Biochemist: The target is a MarR family transcriptional regulator: MSLSLREVSQLLCQLKVLDQKITKVFEEQVGLSLTRYELLMILKERQPCLQTEIQEHLKIDSGAVTRHLKILEEKQYVTRQRNPENNREVLVHLTEKAQQELQQCTAKQQTVTEIIPSTFTKDDCRQLKELLTKLDQSITTKEV

The starting nanobody is: EVQLVESGGGLVQAGGSLRLSCVASGITISSDILAWYRQPPGNERDWVATIYKSIKAYADSVKGRFTVSRDNAKNTLYLQMNSLEPEDTATYYCWDNTKQIWGQGTLVTVSS

How does it sit?

Structural biologist: The structures and outcomes here are all computed, not measured in an assay. Numbering runs sequentially along each chain, without an antibody scheme. In the nanobody's CDR2, Ile55 lies against target Gln81, Arg82, Asn83 and Leu91, Tyr52 and Lys53 engage target Glu89, and Thr50 meets target Pro48 and His93. Framework Trp47 also rests on that histidine, while Ile33 in CDR1 and Asn97 in CDR3 lean on the proline.

Biochemist: What does I55K do?

Structural biologist: It gives a far poorer predicted binder. Isoleucine fits against target Gln81 to Asn83 and Leu91, whereas the lysine variant has no reliable pose. A flexible, charged chain probably suits that patch badly.

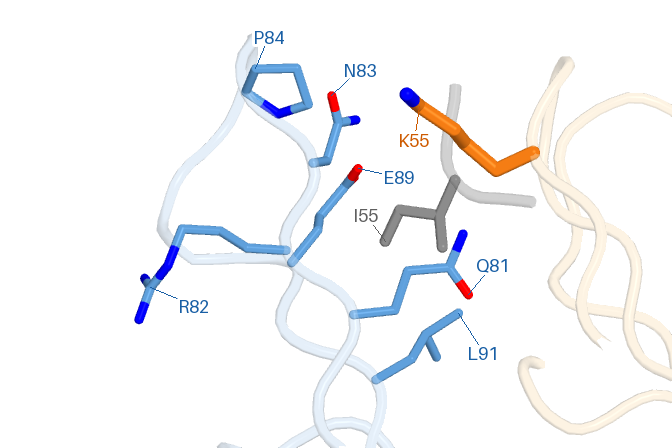
I55K near target Gln81, Asn83 and Leu91, with the old side chain gray, the new one orange and target residues blue. These views use one predicted model apiece and draw its polar contacts as dashes; the text goes by what most predictions agree on, which may be fewer bonds.

Biochemist: And I33F/N97D?

Structural biologist: That is expected to be a much weaker binder. Both original residues touch target Pro48, and Asn97 hydrogen-bonds to the target backbone at Arg46 and Gln47. The variant cannot be placed confidently, and either the bulk or the charge could be responsible.

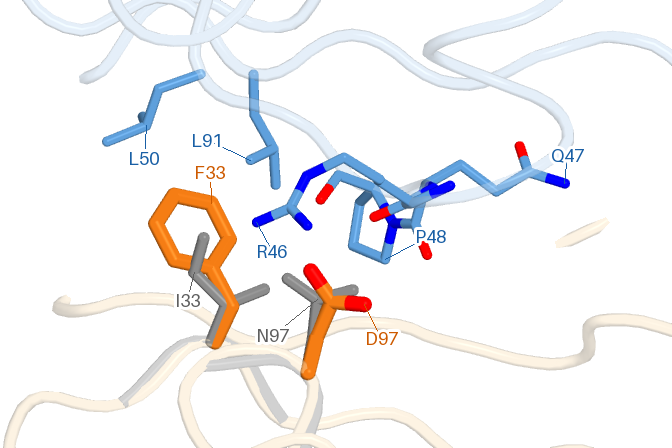
I33F/N97D laid onto the earlier pose, near target Arg46, Gln47 and Pro48.

Biochemist: What about T50R?

Structural biologist: It is a far poorer predicted binder. Threonine nestles against target Pro48 and His93, hydrogen-bonding to the latter. Arginine leaves the pose uncertain, perhaps because it is too large for the space.

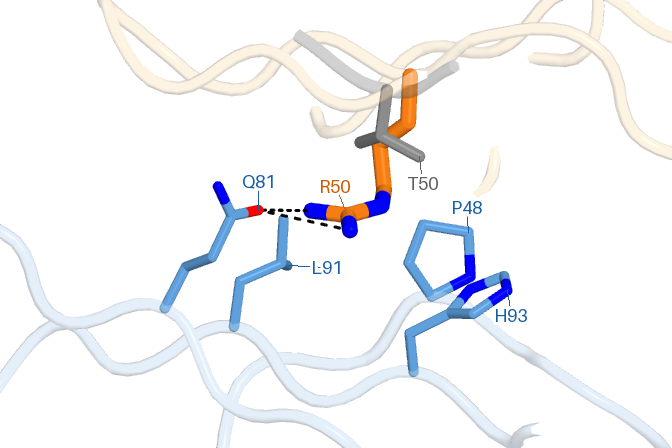
T50R near target Pro48 and His93.

Biochemist: How does Y52T/I55L fare?

Structural biologist: It is expected to be a much weaker binder, with no dependable pose. Threonine probably cannot reach target Glu89 as tyrosine does, and leucine branches differently from the isoleucine beside target Leu91. Their effects can't be separated.

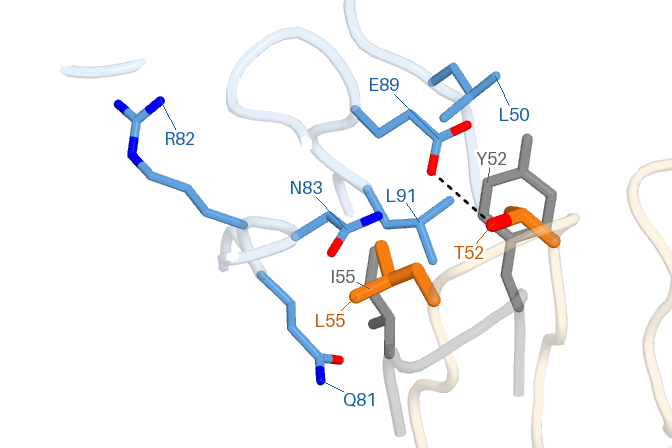
Y52T/I55L near target Gln81, Glu89 and Leu91.

Biochemist: And I55Q alone?

Structural biologist: Again a far poorer predicted binder, with unresolved placement. Glutamine is neutral, so charge can't be the whole problem at this position. Isoleucine's nonpolar shape against target Leu91 seems to matter.

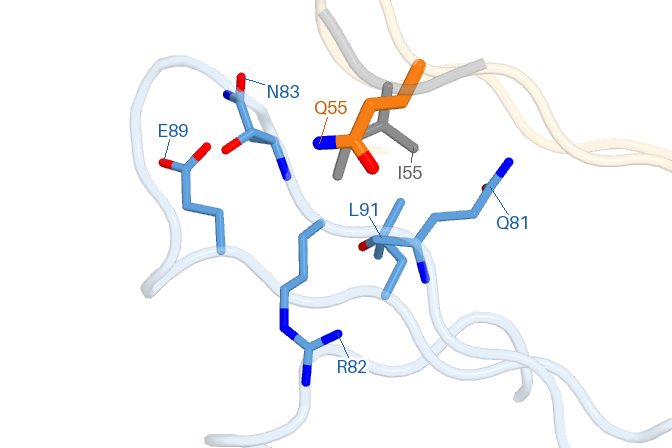
I55Q near target Gln81, Asn83 and Leu91.

Biochemist: What happens with Y52P/I55V?

Structural biologist: A much weaker binder is expected, and no convincing pose emerges. Proline lacks the hydroxyl that bonds to target Glu89 and may bend CDR2, while valine offers target Leu91 less surface.

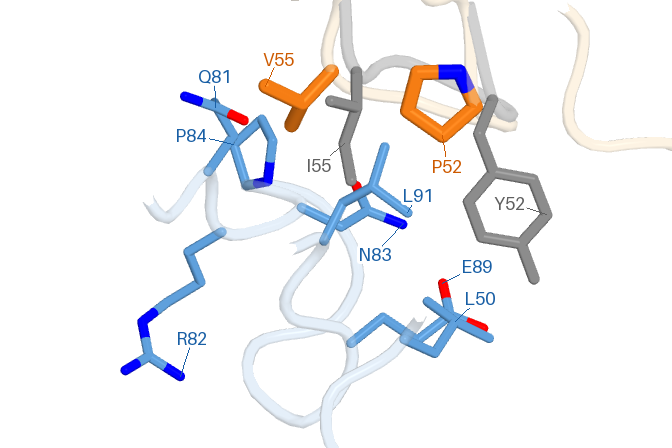
Y52P/I55V laid onto the earlier pose, near target Asn83, Glu89 and Leu91.

Biochemist: And Y52I/I55R?

Structural biologist: It too is a far poorer predicted binder, without a settled position. It removes the tyrosine that meets target Glu89 and puts a charge where isoleucine meets target Leu91. Either might suffice.

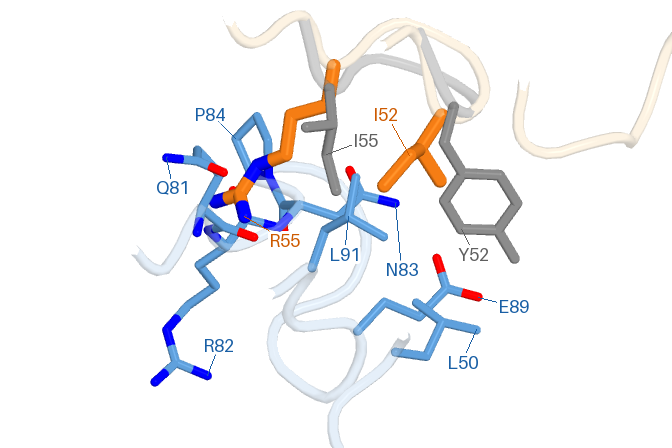
Y52I/I55R laid onto the earlier pose, near target Gln81, Glu89 and Leu91.

Biochemist: What does Q100D do in CDR3?

Structural biologist: It is expected to be a stronger binder and becomes the incumbent. Glutamine has no lasting contact, while aspartate just grazes target Arg46, where opposite charges may help. Elsewhere, binder Trp95 now rests on that arginine and binder Trp47 on target Gln47. In exchange, binder Ile55 and Asn97 lose their packing on target Arg82 and Pro48 respectively, and binder Asp60 nears the like-charged target Glu96.

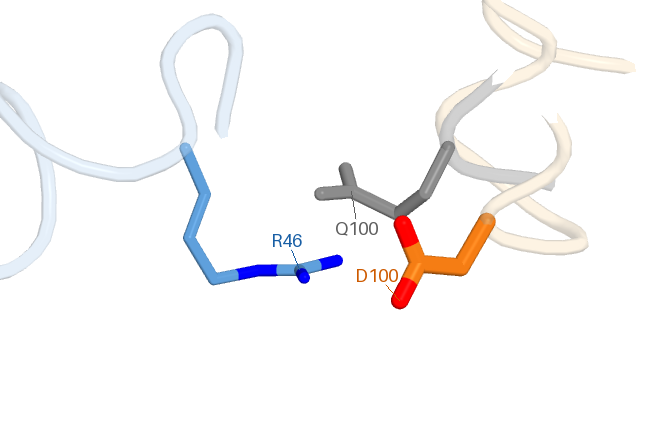
Q100D near target Arg46.

Biochemist: With that carried forward, what about S54K in CDR2?

Structural biologist: Predicted binding is about unchanged, so the incumbent stays. Serine brushes target Pro84 and lysine only skims target Glu85, apparently too lightly to matter.

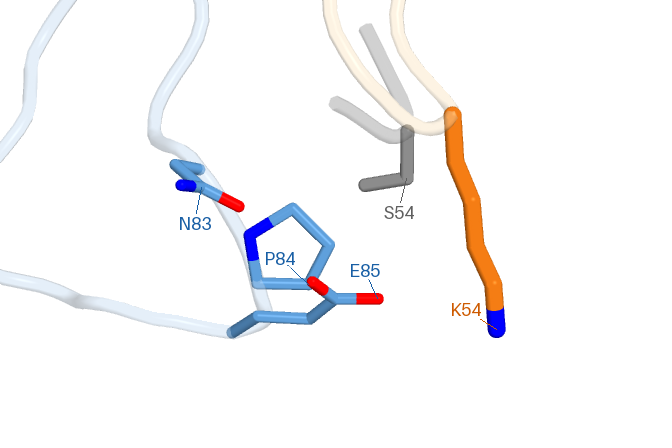
S54K near target Pro84 and Glu85.

Biochemist: And K99E in CDR3?

Structural biologist: That is a far poorer predicted binder, with no trustworthy pose. Binder Lys99 has no steady partner on the target, so the contacts don't explain it.

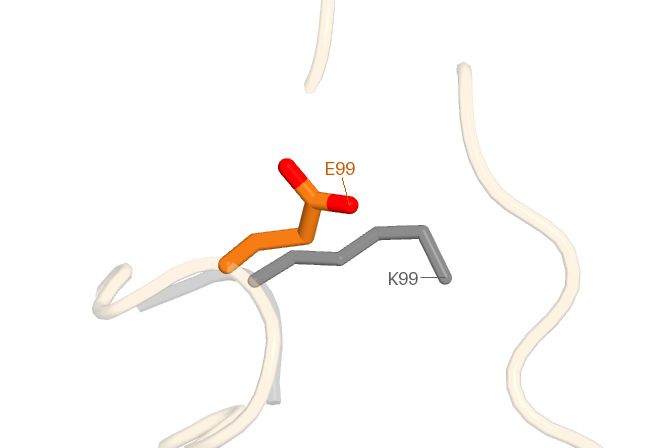
K99E, with no target residue close enough to draw.

Biochemist: How about A57Y/N97V?

Structural biologist: It is expected to be a much weaker binder. In the incumbent, CDR2's Ala57 sits against target His93, and binder Asn97 hydrogen-bonds to the backbone of target Pro48. The variant's placement is uncertain, but tyrosine may crowd the histidine, and valine's side chain cannot hydrogen-bond.

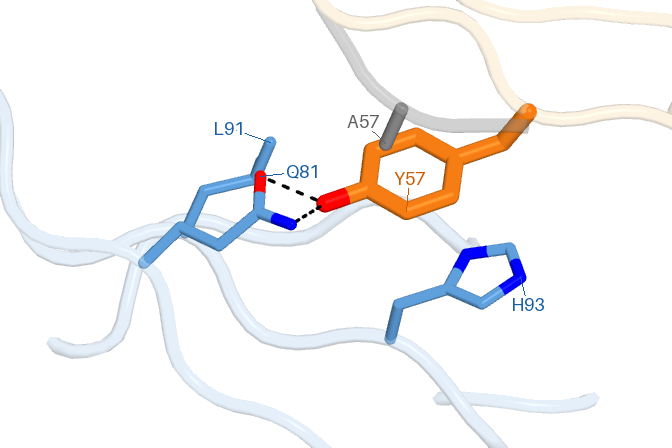
A57Y near target Gln81, Leu91 and His93.

Biochemist: And S54G/K56L?

Structural biologist: This is a better predicted binder and the new incumbent. Glycine gives up serine's faint touch on target Pro84, and leucine, like the lysine before it, scarcely reaches target Gln81. Those contacts don't account for the gain, and neither CDR2 mutation can take sole credit.

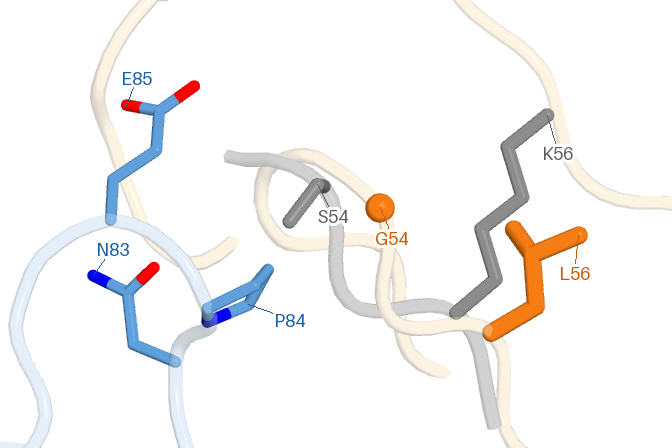
S54G/K56L near target Asn83, Pro84 and Glu85.

Biochemist: What does N97K do?

Structural biologist: It is expected to be a stronger binder and is carried forward. Lysine keeps the hydrogen bond to the backbone of target Pro48, adds one to that of target Arg46, and forms a salt bridge with target Glu53. Its reach and charge plausibly outweigh sitting near the positive Arg46, which now pairs with binder Asp100. Meanwhile, binder Tyr52 trades packing on target Asn83 for Glu89, and binder Lys53 loses a salt bridge to target Glu85.

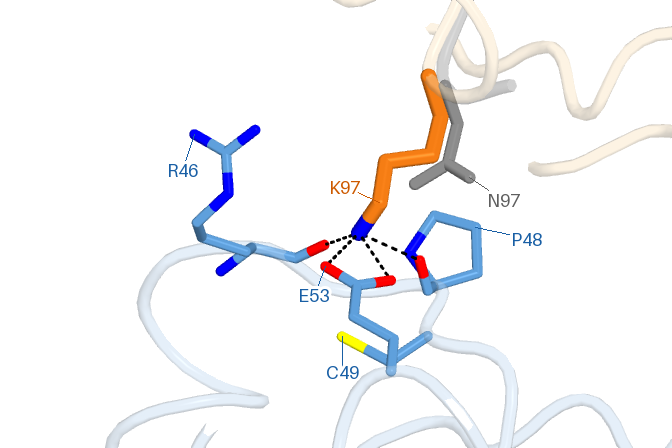
N97K near target Arg46, Pro48 and Glu53.

Biochemist: What about I33Y/D100S?

Structural biologist: The result is a far poorer predicted binder. Isoleucine lies against target Leu50 and Leu91; tyrosine keeps only Leu91, though it hydrogen-bonds to the backbone of target Pro48. Serine forfeits the salt bridge to target Arg46. Binder Thr50 also loses its packing on target His93, while binder Lys53 gains a bridge to target Glu89. The losses seem to dominate, but neither mutation is isolated.

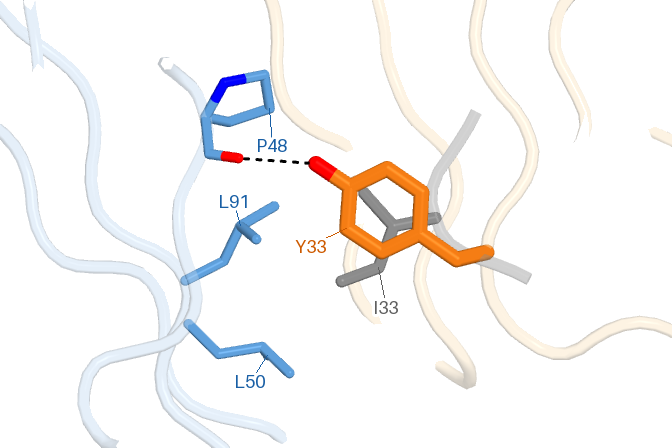
I33Y near target Pro48, Leu50 and Leu91.

Biochemist: And A35G in CDR1?

Structural biologist: It is expected to be a much weaker binder. Alanine's slight contact with target Pro48 disappears, as does the bridge from binder Asp100 to target Arg46. The methyl group may support the nanobody's local shape, which glycine could loosen.

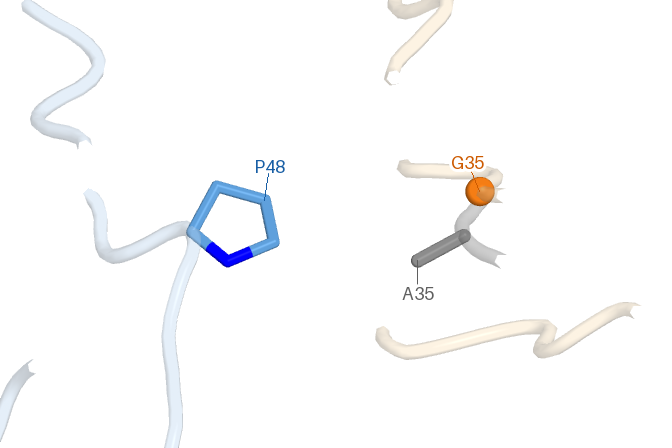
A35G near target Pro48.

Biochemist: How does T50W fare?

Structural biologist: It is a poorer predicted binder. Tryptophan keeps the contact with target Pro48 and the hydrogen bond to His93, but lies against target Gln81 and Leu91 instead of that histidine. Binder Ala57 loses His93 too, and binder Asp100 loses its salt bridge. As with arginine, bulk here probably disturbs the fit.

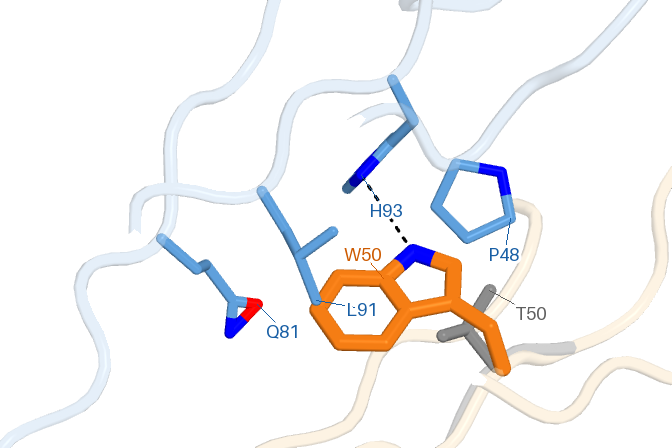
T50W near target Pro48, Gln81, Leu91 and His93.

Biochemist: And W95Y in CDR3?

Structural biologist: A weaker binder is expected. Tryptophan rests against target Arg46, whereas tyrosine makes no stable contact, and binder Asp100 no longer pairs with the arginine. The broader ring may hold it in place.

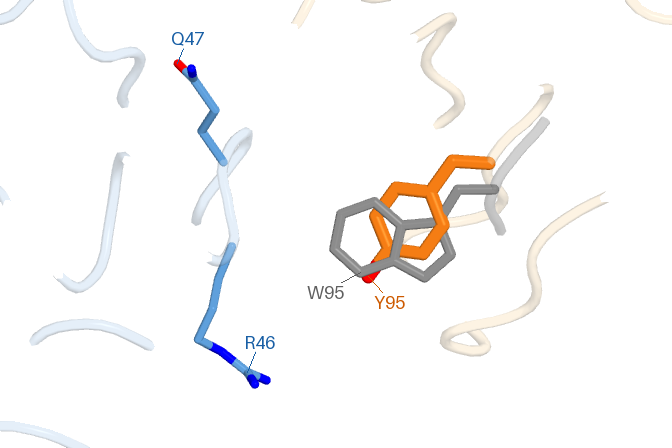
W95Y near target Arg46 and Gln47.

Biochemist: What about I55L/K97G?

Structural biologist: It is a far poorer predicted binder and can't be positioned reliably. Glycine removes the side chain that reaches target Glu53 and the nearby backbone, while leucine may fit less well against target Gln81, Asn83 and Leu91. Leucine never appears alone at this position, so its share is unknown.

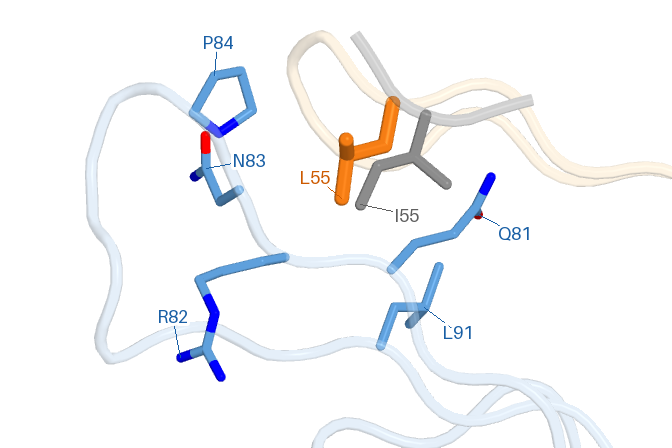
I55L near target Gln81, Asn83 and Leu91.

Biochemist: Which design comes out best?

Structural biologist: The one carrying S54G/K56L/N97K/Q100D, a far better predicted binder than the start, with a confidently modelled interface: EVQLVESGGGLVQAGGSLRLSCVASGITISSDILAWYRQPPGNERDWVATIYKGILAYADSVKGRFTVSRDNAKNTLYLQMNSLEPEDTATYYCWDKTKDIWGQGTLVTVSS

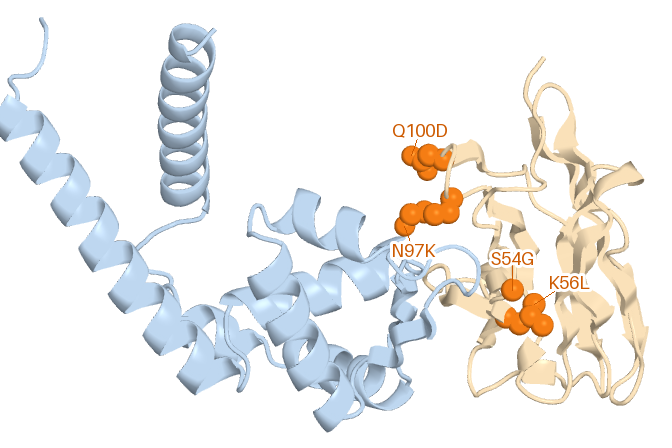
The final complex, with the target pale blue, the binder pale orange and side chains that differ from the start as orange spheres.

Biochemist: So what does this target want from a binder?

Structural biologist: The predictions favor two anchors. In CDR3, Lys97 supplies a long, positive side chain for target Glu53 and the backbone at Arg46 and Pro48, while a broad aromatic, Trp95, and an acid, Asp100, hold that arginine. In CDR2, small Thr50 and Ala57 fit against target His93, Tyr52 hydrogen-bonds to target Glu89, and nonpolar Ile55 covers target Leu91 alongside CDR1's Ile33. The framework helps, with Trp47 on target His93, Tyr37 bonding to the backbone of target Gln47, and Glu44 pairing with target Lys44.

They also favor keeping the binder's Gly54 and Leu56 together. They argue against bulk at binder position 50, polar or charged residues at 55 and a smaller ring at 95, and against glycine at 35 or glutamate at 99, even though those two positions make little or no direct contact.